Researcher: The target is the ATP-dependent Clp protease proteolytic subunit.

Target sequence: MATLICAQLLFLESENPEKDVFLYINSPGGVVTAGLSIYDTMQYIKPDVATLCMGQACSMGSLLLTAGKKGKRYALPNSRIMIHQPSGGFQGQATDIEIHAREIIELRKRLNNLYVGHTGQKLSVIESNMERDNFMGAEKALEFGLIDKVISDRSEVGKENKKSK

Starting binder sequence: SNHDIDAYILLVMPAKDEDGVMRTYARVFPAPDGELTMALLAERLDKLFEANPEPSFEEVVDIVEDVIAEVNN

Modelled complex:
């Protein structure tokens, strides 16, 4: 799935590098390395990638949401956004367990720094808010810096004098 | 309000397939008027997810297509 999303982002760039891409996210999360490939592609391509949370953006889904172009990161009013540290389980000889534990700790540090960059929060604030599952409604996510706008204004729905509307 | 801006919608969401297995779907829609399309989608998708937190992919696609058709008139 991540390969398909990355390929579609690159294809949309090739079709018209000047048009915004609106990435609509409803995600319970997923594998961190797959999410980071999408993240890197979003930063790499020339078009602005605007993001919108519909329903939920959890774990890596929240990273992709906040990784949208600054000023173009949105959520629907009833959205749930969740941040937390990466998790994992490892089995093997003692040295194998140690190697994997170091790797996930380094991954956590890298992810925390990405959230710092996209939210503007201090690292210590990100670390404490990532310690456990931290669910936010759309307005709290806005205040935290994960998104730029909660889209709830229905007054912008077309003019009243349009037909069949 | 820049409703003359063309944009692309890349919809990525989990939904159950015909066998009831959760899959991630992705689909691209060309959007003729980014701000108006987004405002209409926000209203309708918010109502959909409030009523059904796990809509089918086709239900979401139908709403997106209906909104784009309305924006194109």
């Amino acid at each position: 799935m991540a390969t398909l999303i990355c390929a579609q982002l690159l294809f949309l760039e090739s079709e018209n590098p000047e048009k915004d891409v609106f990435l609509y996210i409803n995600s319970p999360g997923g594998v961190v390395t797959a999410g980071l490939s999408i993240y890197d592609t979003m930063q790499y391509i020339k078009p602005d990638v605007a993001t919108l949370c519909m329903g939920q953006a959890c774990s890596m889904g929240s990273l992709l949401l906040t990784a949208g172009k600054k000023g173009k990161r949105y959520a629907l009013p009833n959205s749930r956004i969740m941040i937390h540290q990466p998790s994992g389980g490892f089995q093997g000889q003692a040295t194998d367990i140690e190697i994997h534990a170091r790797e996930i700790i380094e991954l956590r540090k890298r992810l925390n720094n990405l959230y710092v960059g996209h939210t503007g929060q201090k690292l210590s604030v990100i670390e404490s808010n990532m310690e456990r599952d931290n669910f936010m409604g759309a307005e709290k996510a806005l205040e935290f810096g994960l998104i730029d706008k909660v889209i709830s204004d229905r007054s912008e729905v077309g003019k009243e004098n349009k037909k069949s509307k | 309000s820049n409703h003359d801006i063309d944009a692309y919608i890349l919809l990525v969401m989990p939904a159950k397939d015909e066998d009831g297995v959760m899959r991630t779907y992705a689909r691209v829609f060309p959007a003729p008027d980014g701000e108006l399309t987004m405002a209409l989608l926000a209203e309708r998708l918010d109502k959909l997810f409030e009523a059904n937190p796990e809509p089918s992919f086709e239900e979401v696609v139908d709403i997106v297509e209906d909104v784009i058709a309305e924006v194109n008139n």

Modeller: All structures and binding outcomes here are computed predictions, not measurements.

Researcher: The first step is E43→Y, in the binder's first helix. What happens?

Modeller: The starting design has no reliable placement on the target, so E43's contacts are unknown. The substitution is predicted to be neutral and is not kept. The placement remains uncertain with tyrosine.

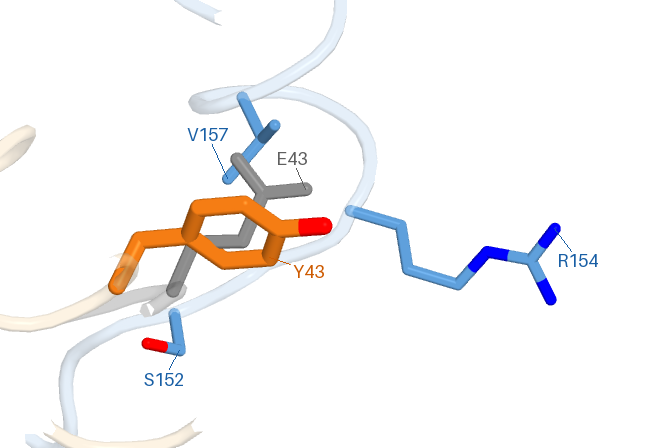
E43→Y, with the old side chain in gray, the new one in orange, and target S152, R154 and V157 in blue. Dashes in these pictures mark polar contacts in a single prediction; some don't hold up in repeat predictions, and the text doesn't count them.

Researcher: What about Y8→E, in the binder's first strand?

Modeller: Y8's partners are also unknown. Glutamate is predicted to impair binding, so tyrosine stays. There is no dependable complex to explain why, though glutamate generally suits strands less well than tyrosine.

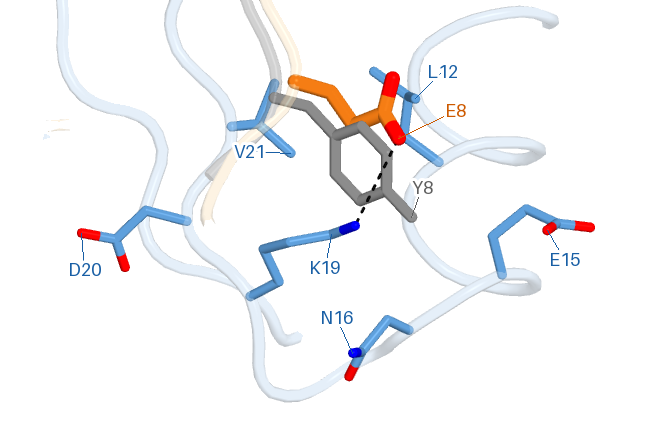
Y8→E, shown with target L12, E15, K19 and D20.

Researcher: Suppose Y8→F comes with F49→G, in the first helix.

Modeller: Neither original residue has assignable contacts. The pair is predicted to be neutral, and the start remains the running best. This variant does settle into a defined position: binder F8 lies against target L12 and K19 and forms backbone hydrogen bonds with D20 and F22, while binder G49 makes no lasting contact. The two effects cannot be separated.

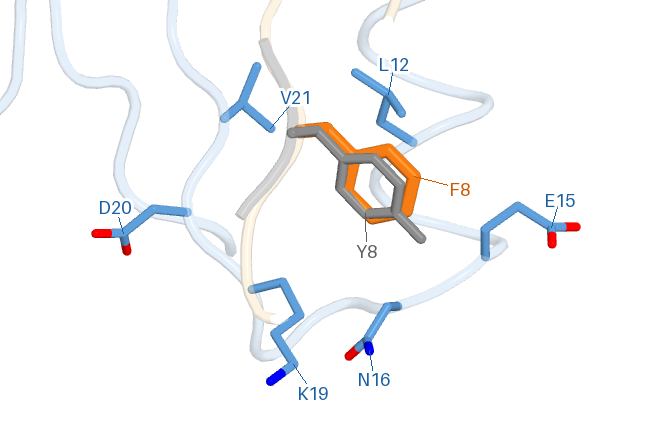
Y8→F, shown with target L12, K19 and D20.

Researcher: And T24→M in the second strand, with N73→D at the binder's tail?

Modeller: What the old residues touch is unclear. Together the substitutions are predicted to leave binding about the same, and neither is kept. The variant cannot be reliably placed either.

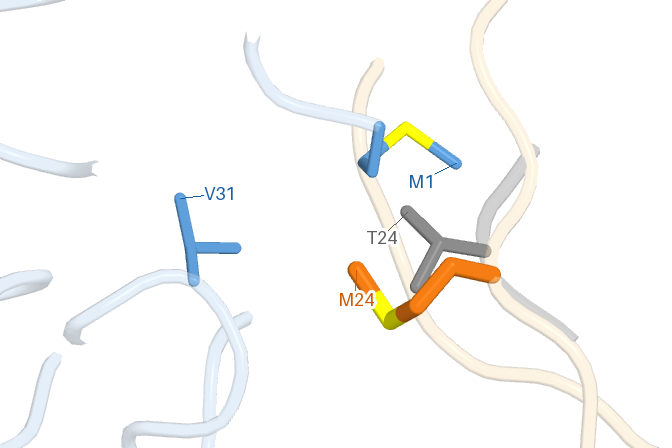
T24→M, shown with target M1 and V31.

Researcher: What if Y8→E is paired with M38→W, in the first helix?

Modeller: Again there are no trustworthy starting contacts. This variant is expected to be a weaker binder and is set aside. Its position is unresolved, and since Y8→E alone is also unfavorable, tryptophan cannot be singled out for blame.

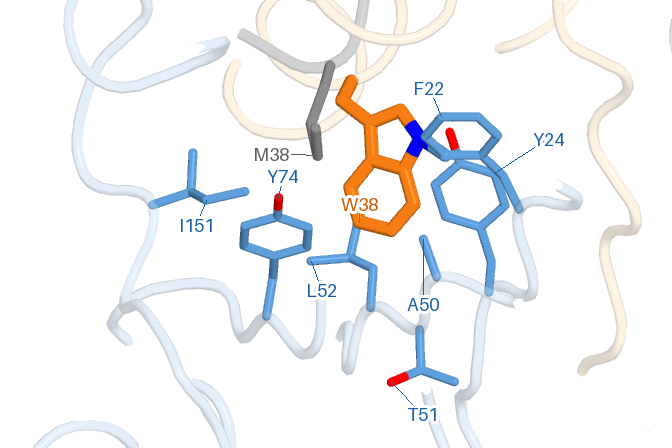
M38→W, shown with target F22, Y24, L52, Y74 and I151.

Researcher: Next come A26→T in the second strand and V64→F in the second helix.

Modeller: Neither A26 nor V64 has known partners. The pair is predicted to improve binding and gives the new running best. The binder now has a well-defined position, with its T26 hydrogen bonding to target Q8 and its F64 resting against target Y24. The added hydroxyl, the larger ring or both could be responsible.

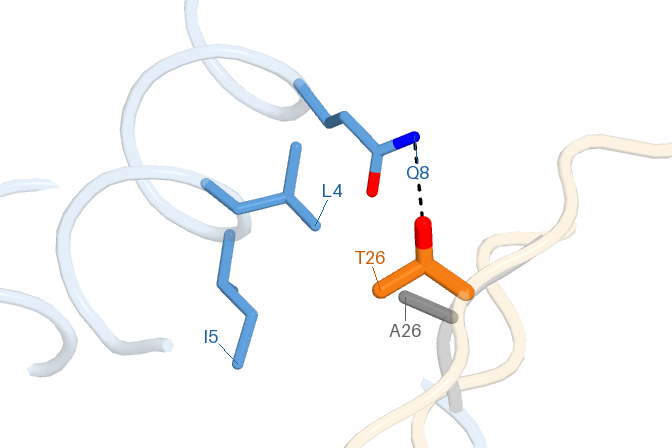
A26→T, shown with target L4, I5 and Q8.

Researcher: On that background, how does L10→Y fare in the first strand?

Modeller: Binder L10 nestles against target Q8, L9 and L23, while its backbone pairs with target F22 and Y24. Tyrosine is computed to be unfavorable, so leucine stays. The placement becomes uncertain, probably because a long ring with a polar tip fits poorly between the target's helix and strand.

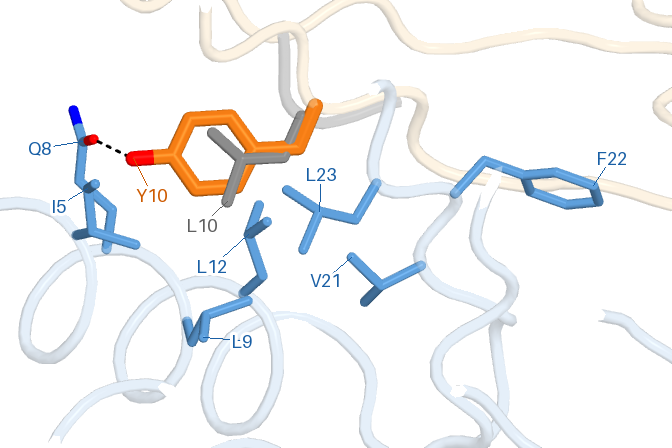
L10→Y, shown with target Q8, L9, F22 and L23.

Researcher: What about L41→Y, in the first helix?

Modeller: Binder L41 sits against target Y24. The substitution is predicted to be harmful and is dropped. No clear binding arrangement remains, which suggests that the space beside Y24 suits leucine better than a bulkier, rigid ring.

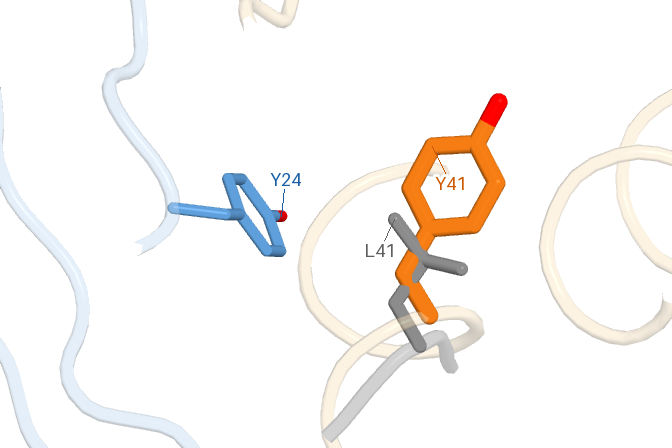
L41→Y, shown with target Y24.

Researcher: And I9→R, in the first strand?

Modeller: Binder I9 also touches target Y24. Arginine is predicted to be harmless, but the running best keeps isoleucine. R9 lies along target F22 and Y24 and hydrogen bonds to the latter. Meanwhile, binder D33 comes near target D20, and repulsion between those acids may offset the gain.

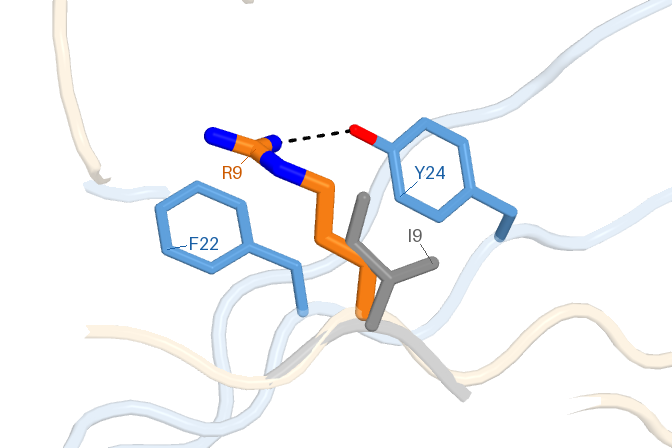
I9→R, shown with target F22 and Y24.

Researcher: What does F64→H do in the second helix?

Modeller: Binder F64 leans on target Y24. Histidine is predicted to be deleterious, so phenylalanine stays. The complex loses its definition, perhaps because a smaller, more polar ring covers the tyrosine less well.

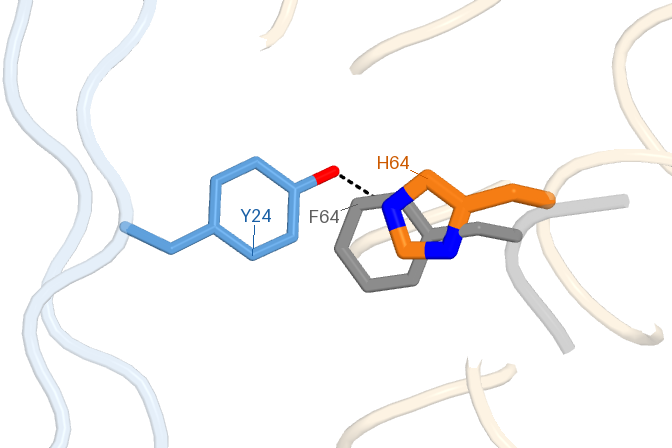
F64→H, shown with target Y24.

Researcher: Back in the first strand, what about L10→P?

Modeller: Binder L10 supplies both side-chain contact with target Q8, L9 and L23 and backbone hydrogen bonds to F22 and Y24. Proline is predicted to impair binding severely and is rejected. No reliable placement survives. Proline lacks the amide hydrogen used in strand pairing and restricts the backbone, so it likely disrupts the sheet shared by the two proteins.

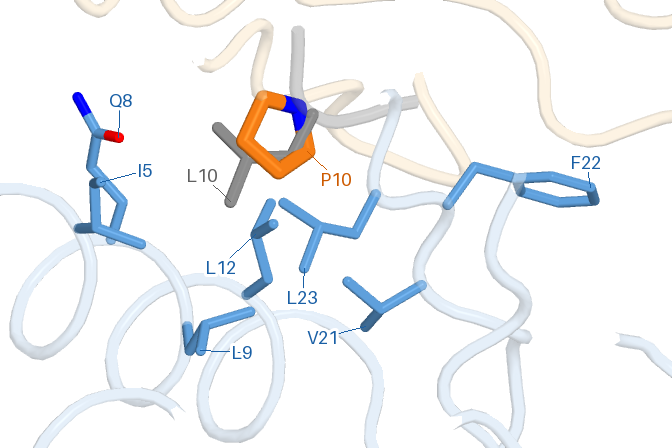
L10→P, shown with target Q8, L9, F22 and L23.

Researcher: How about A7→F, earlier in that strand?

Modeller: Binder A7 touches target D20 and F22. The variant is expected to be a much stronger binder and becomes the running best. F7 meets the same two residues, while binder M38 loses contact with target L52. The likely gain is fuller coverage of the same patch, since a phenyl ring offers target F22 far more surface than a methyl group does.

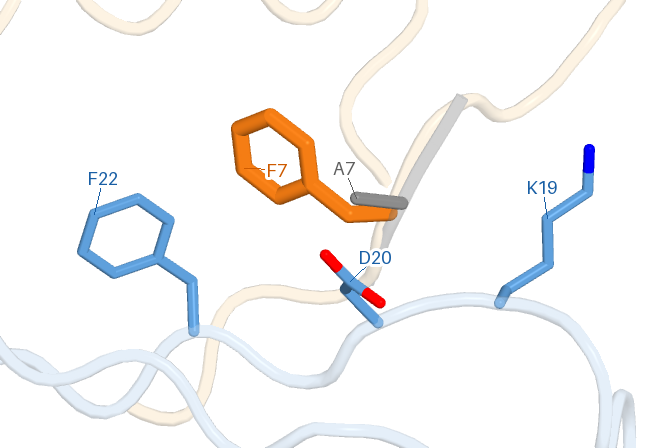
A7→F, shown with target K19, D20 and F22.

Researcher: What comes of T24→F, in the second strand?

Modeller: Binder T24 contacts target M1. Phenylalanine is predicted to be neutral and is not carried forward. It keeps that contact and reaches target S27 and P28, so touching more residues does not by itself bring a predicted benefit.

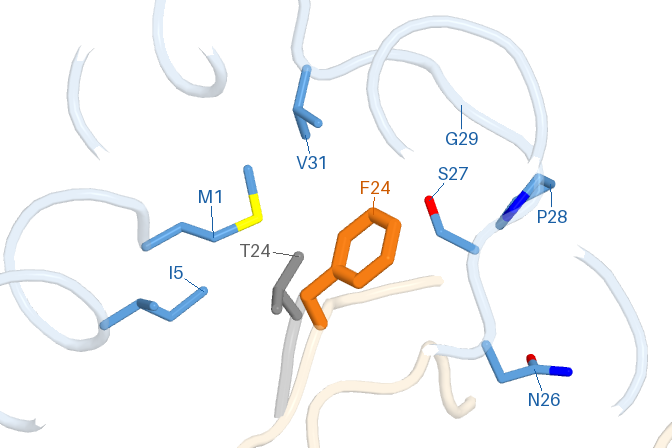
T24→F, shown with target M1, S27 and P28.

Researcher: What if F64→V restores the starting residue in the second helix?

Modeller: Binder F64 still rests on target Y24. The reversal is computed to be unfavorable, and F64 is retained. Valine makes no consistent target contact, and binder L45 loses its hold on target M54. This isolates a contribution from phenylalanine, probably because it is long enough to reach the target and helps seat the neighboring helix.

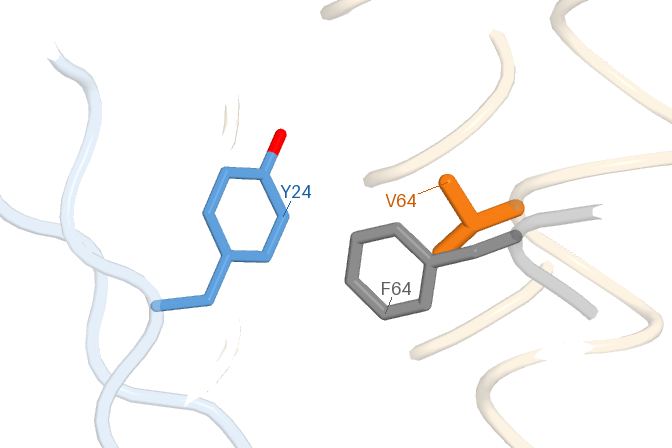
F64→V, shown with target Y24.

Researcher: And E35→D, in the first helix?

Modeller: Binder E35 has no regular partner on the target. Aspartate is predicted to be neutral, leaving the running best unchanged. D35 grazes target V157, and binder M38 gains contact with target I151. Shortening an acid at the rim of the interface plausibly matters little.

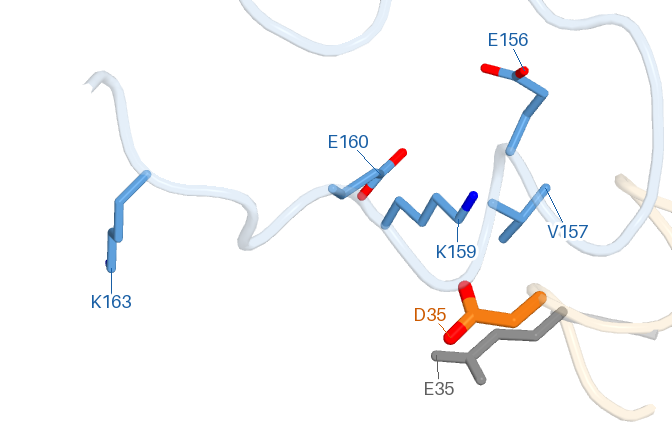
E35→D, shown with target E156, V157 and K159.

Researcher: How does L41→Y fare now that the binder carries F7?

Modeller: In the first helix, binder L41 still contacts target Y24. Tyrosine is predicted to be strongly deleterious here, so leucine remains. The placement again becomes uncertain. An unfavorable result on both backgrounds supports the idea that room at this position is limited.

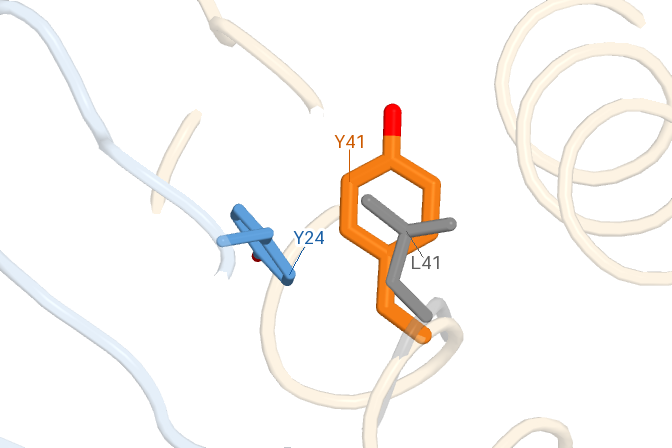
L41→Y, shown with target Y24.

Researcher: What about T24→W, in the second strand?

Modeller: Binder T24 lies against target M1. Tryptophan is predicted to be beneficial and joins the running best. W24 touches target M1 and S27. Its broad double ring may cover these loop residues especially well, but the contacts alone do not explain why it helps when phenylalanine does not, nor methionine paired with N73→D.

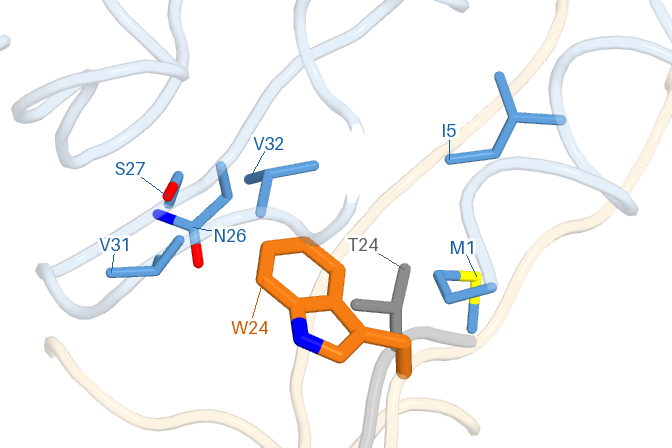
T24→W, shown with target M1, N26 and S27.

Researcher: And G34→K, in the first helix?

Modeller: Binder G34 makes no sustained contact with the target. Lysine is computed to be favorable, giving a new running best. K34 lies against target D20 and F22 and forms a salt bridge with D20, which presumably outweighs its closeness to the positively charged target K72. Elsewhere, binder T26 gains contact with target M1, and binder L40 parts from target R154.

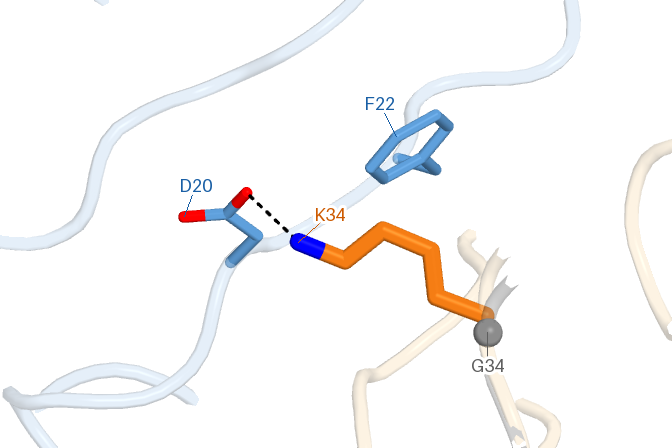
G34→K, shown with target D20 and F22.

Researcher: What happens with E35→V and A42→I together, in the same helix?

Modeller: Binder E35 only brushes target V157, while binder A42 sits against target I151. The pair is predicted to be very harmful and is not kept. V35 skims target V157, G158 and N161, I42 meets target L76 and I151, and binder M38 reaches target V157. However, binder L11 loses target M54, and binder K34 no longer lies against target D20 or near K72. The β-branched residues may shift or destabilize the helix, though neither can be blamed alone.

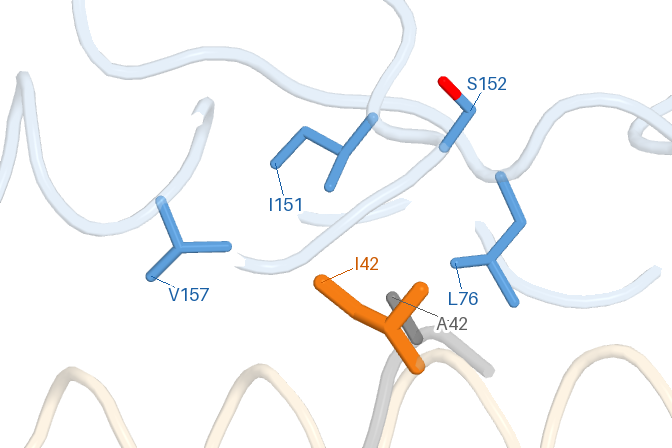
A42→I, shown with target L76, I151, S152 and V157.

Researcher: Which design ranks highest overall?

Modeller: The one carrying A7→F, T24→W, A26→T, G34→K and V64→F, which is expected to be a much stronger binder than the start.

Its sequence is: SNHDIDFYILLVMPAKDEDGVMRWYTRVFPAPDKELTMALLAERLDKLFEANPEPSFEEVVDIFEDVIAEVNN

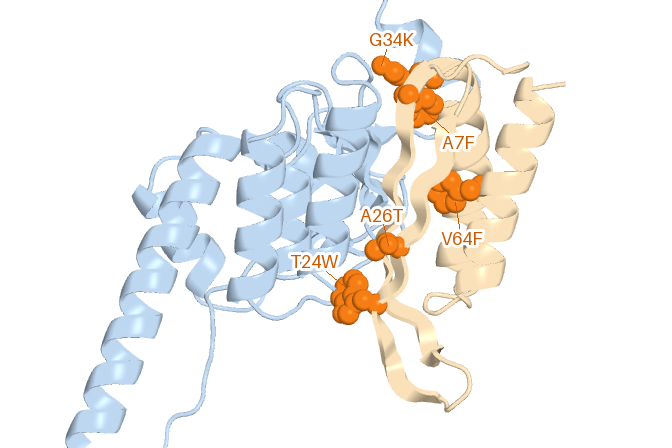
The whole final complex, with the target in pale blue, the binder in pale orange, and side chains that differ from the start as orange spheres.

Researcher: So what does this target want from a binder?

Modeller: The predictions favor a strand that extends the target's sheet. Binder Y8, L10 and V12 pair their backbones with target D20, F22, Y24 and N26, while their side chains meet the target helix bearing I5, L9 and L12. The binder's first helix covers further surface, with M38 on target F22 and Y74, L45 and F49 on target M54, and D46 hydrogen bonding to target N78.

Around that framework, they favor phenylalanine at binder position 7 against target F22, and leucine at 41 and phenylalanine at 64 against target Y24. Tryptophan suits binder position 24, beside target M1 and S27, and lysine at 34 complements target D20. Binder T26 offers a hydrogen bond to target Q8, although its separate contribution is untested.

They disfavor proline most strongly at binder position 10, and also tyrosine at 10 or 41, glutamate at 8, a smaller or more polar residue at 64, and valine at 35 combined with isoleucine at 42. Overall, the predictions favor keeping the paired strand and its nearby leucines intact, while adding aromatic surface or a complementary charge where a small side chain appears to leave room.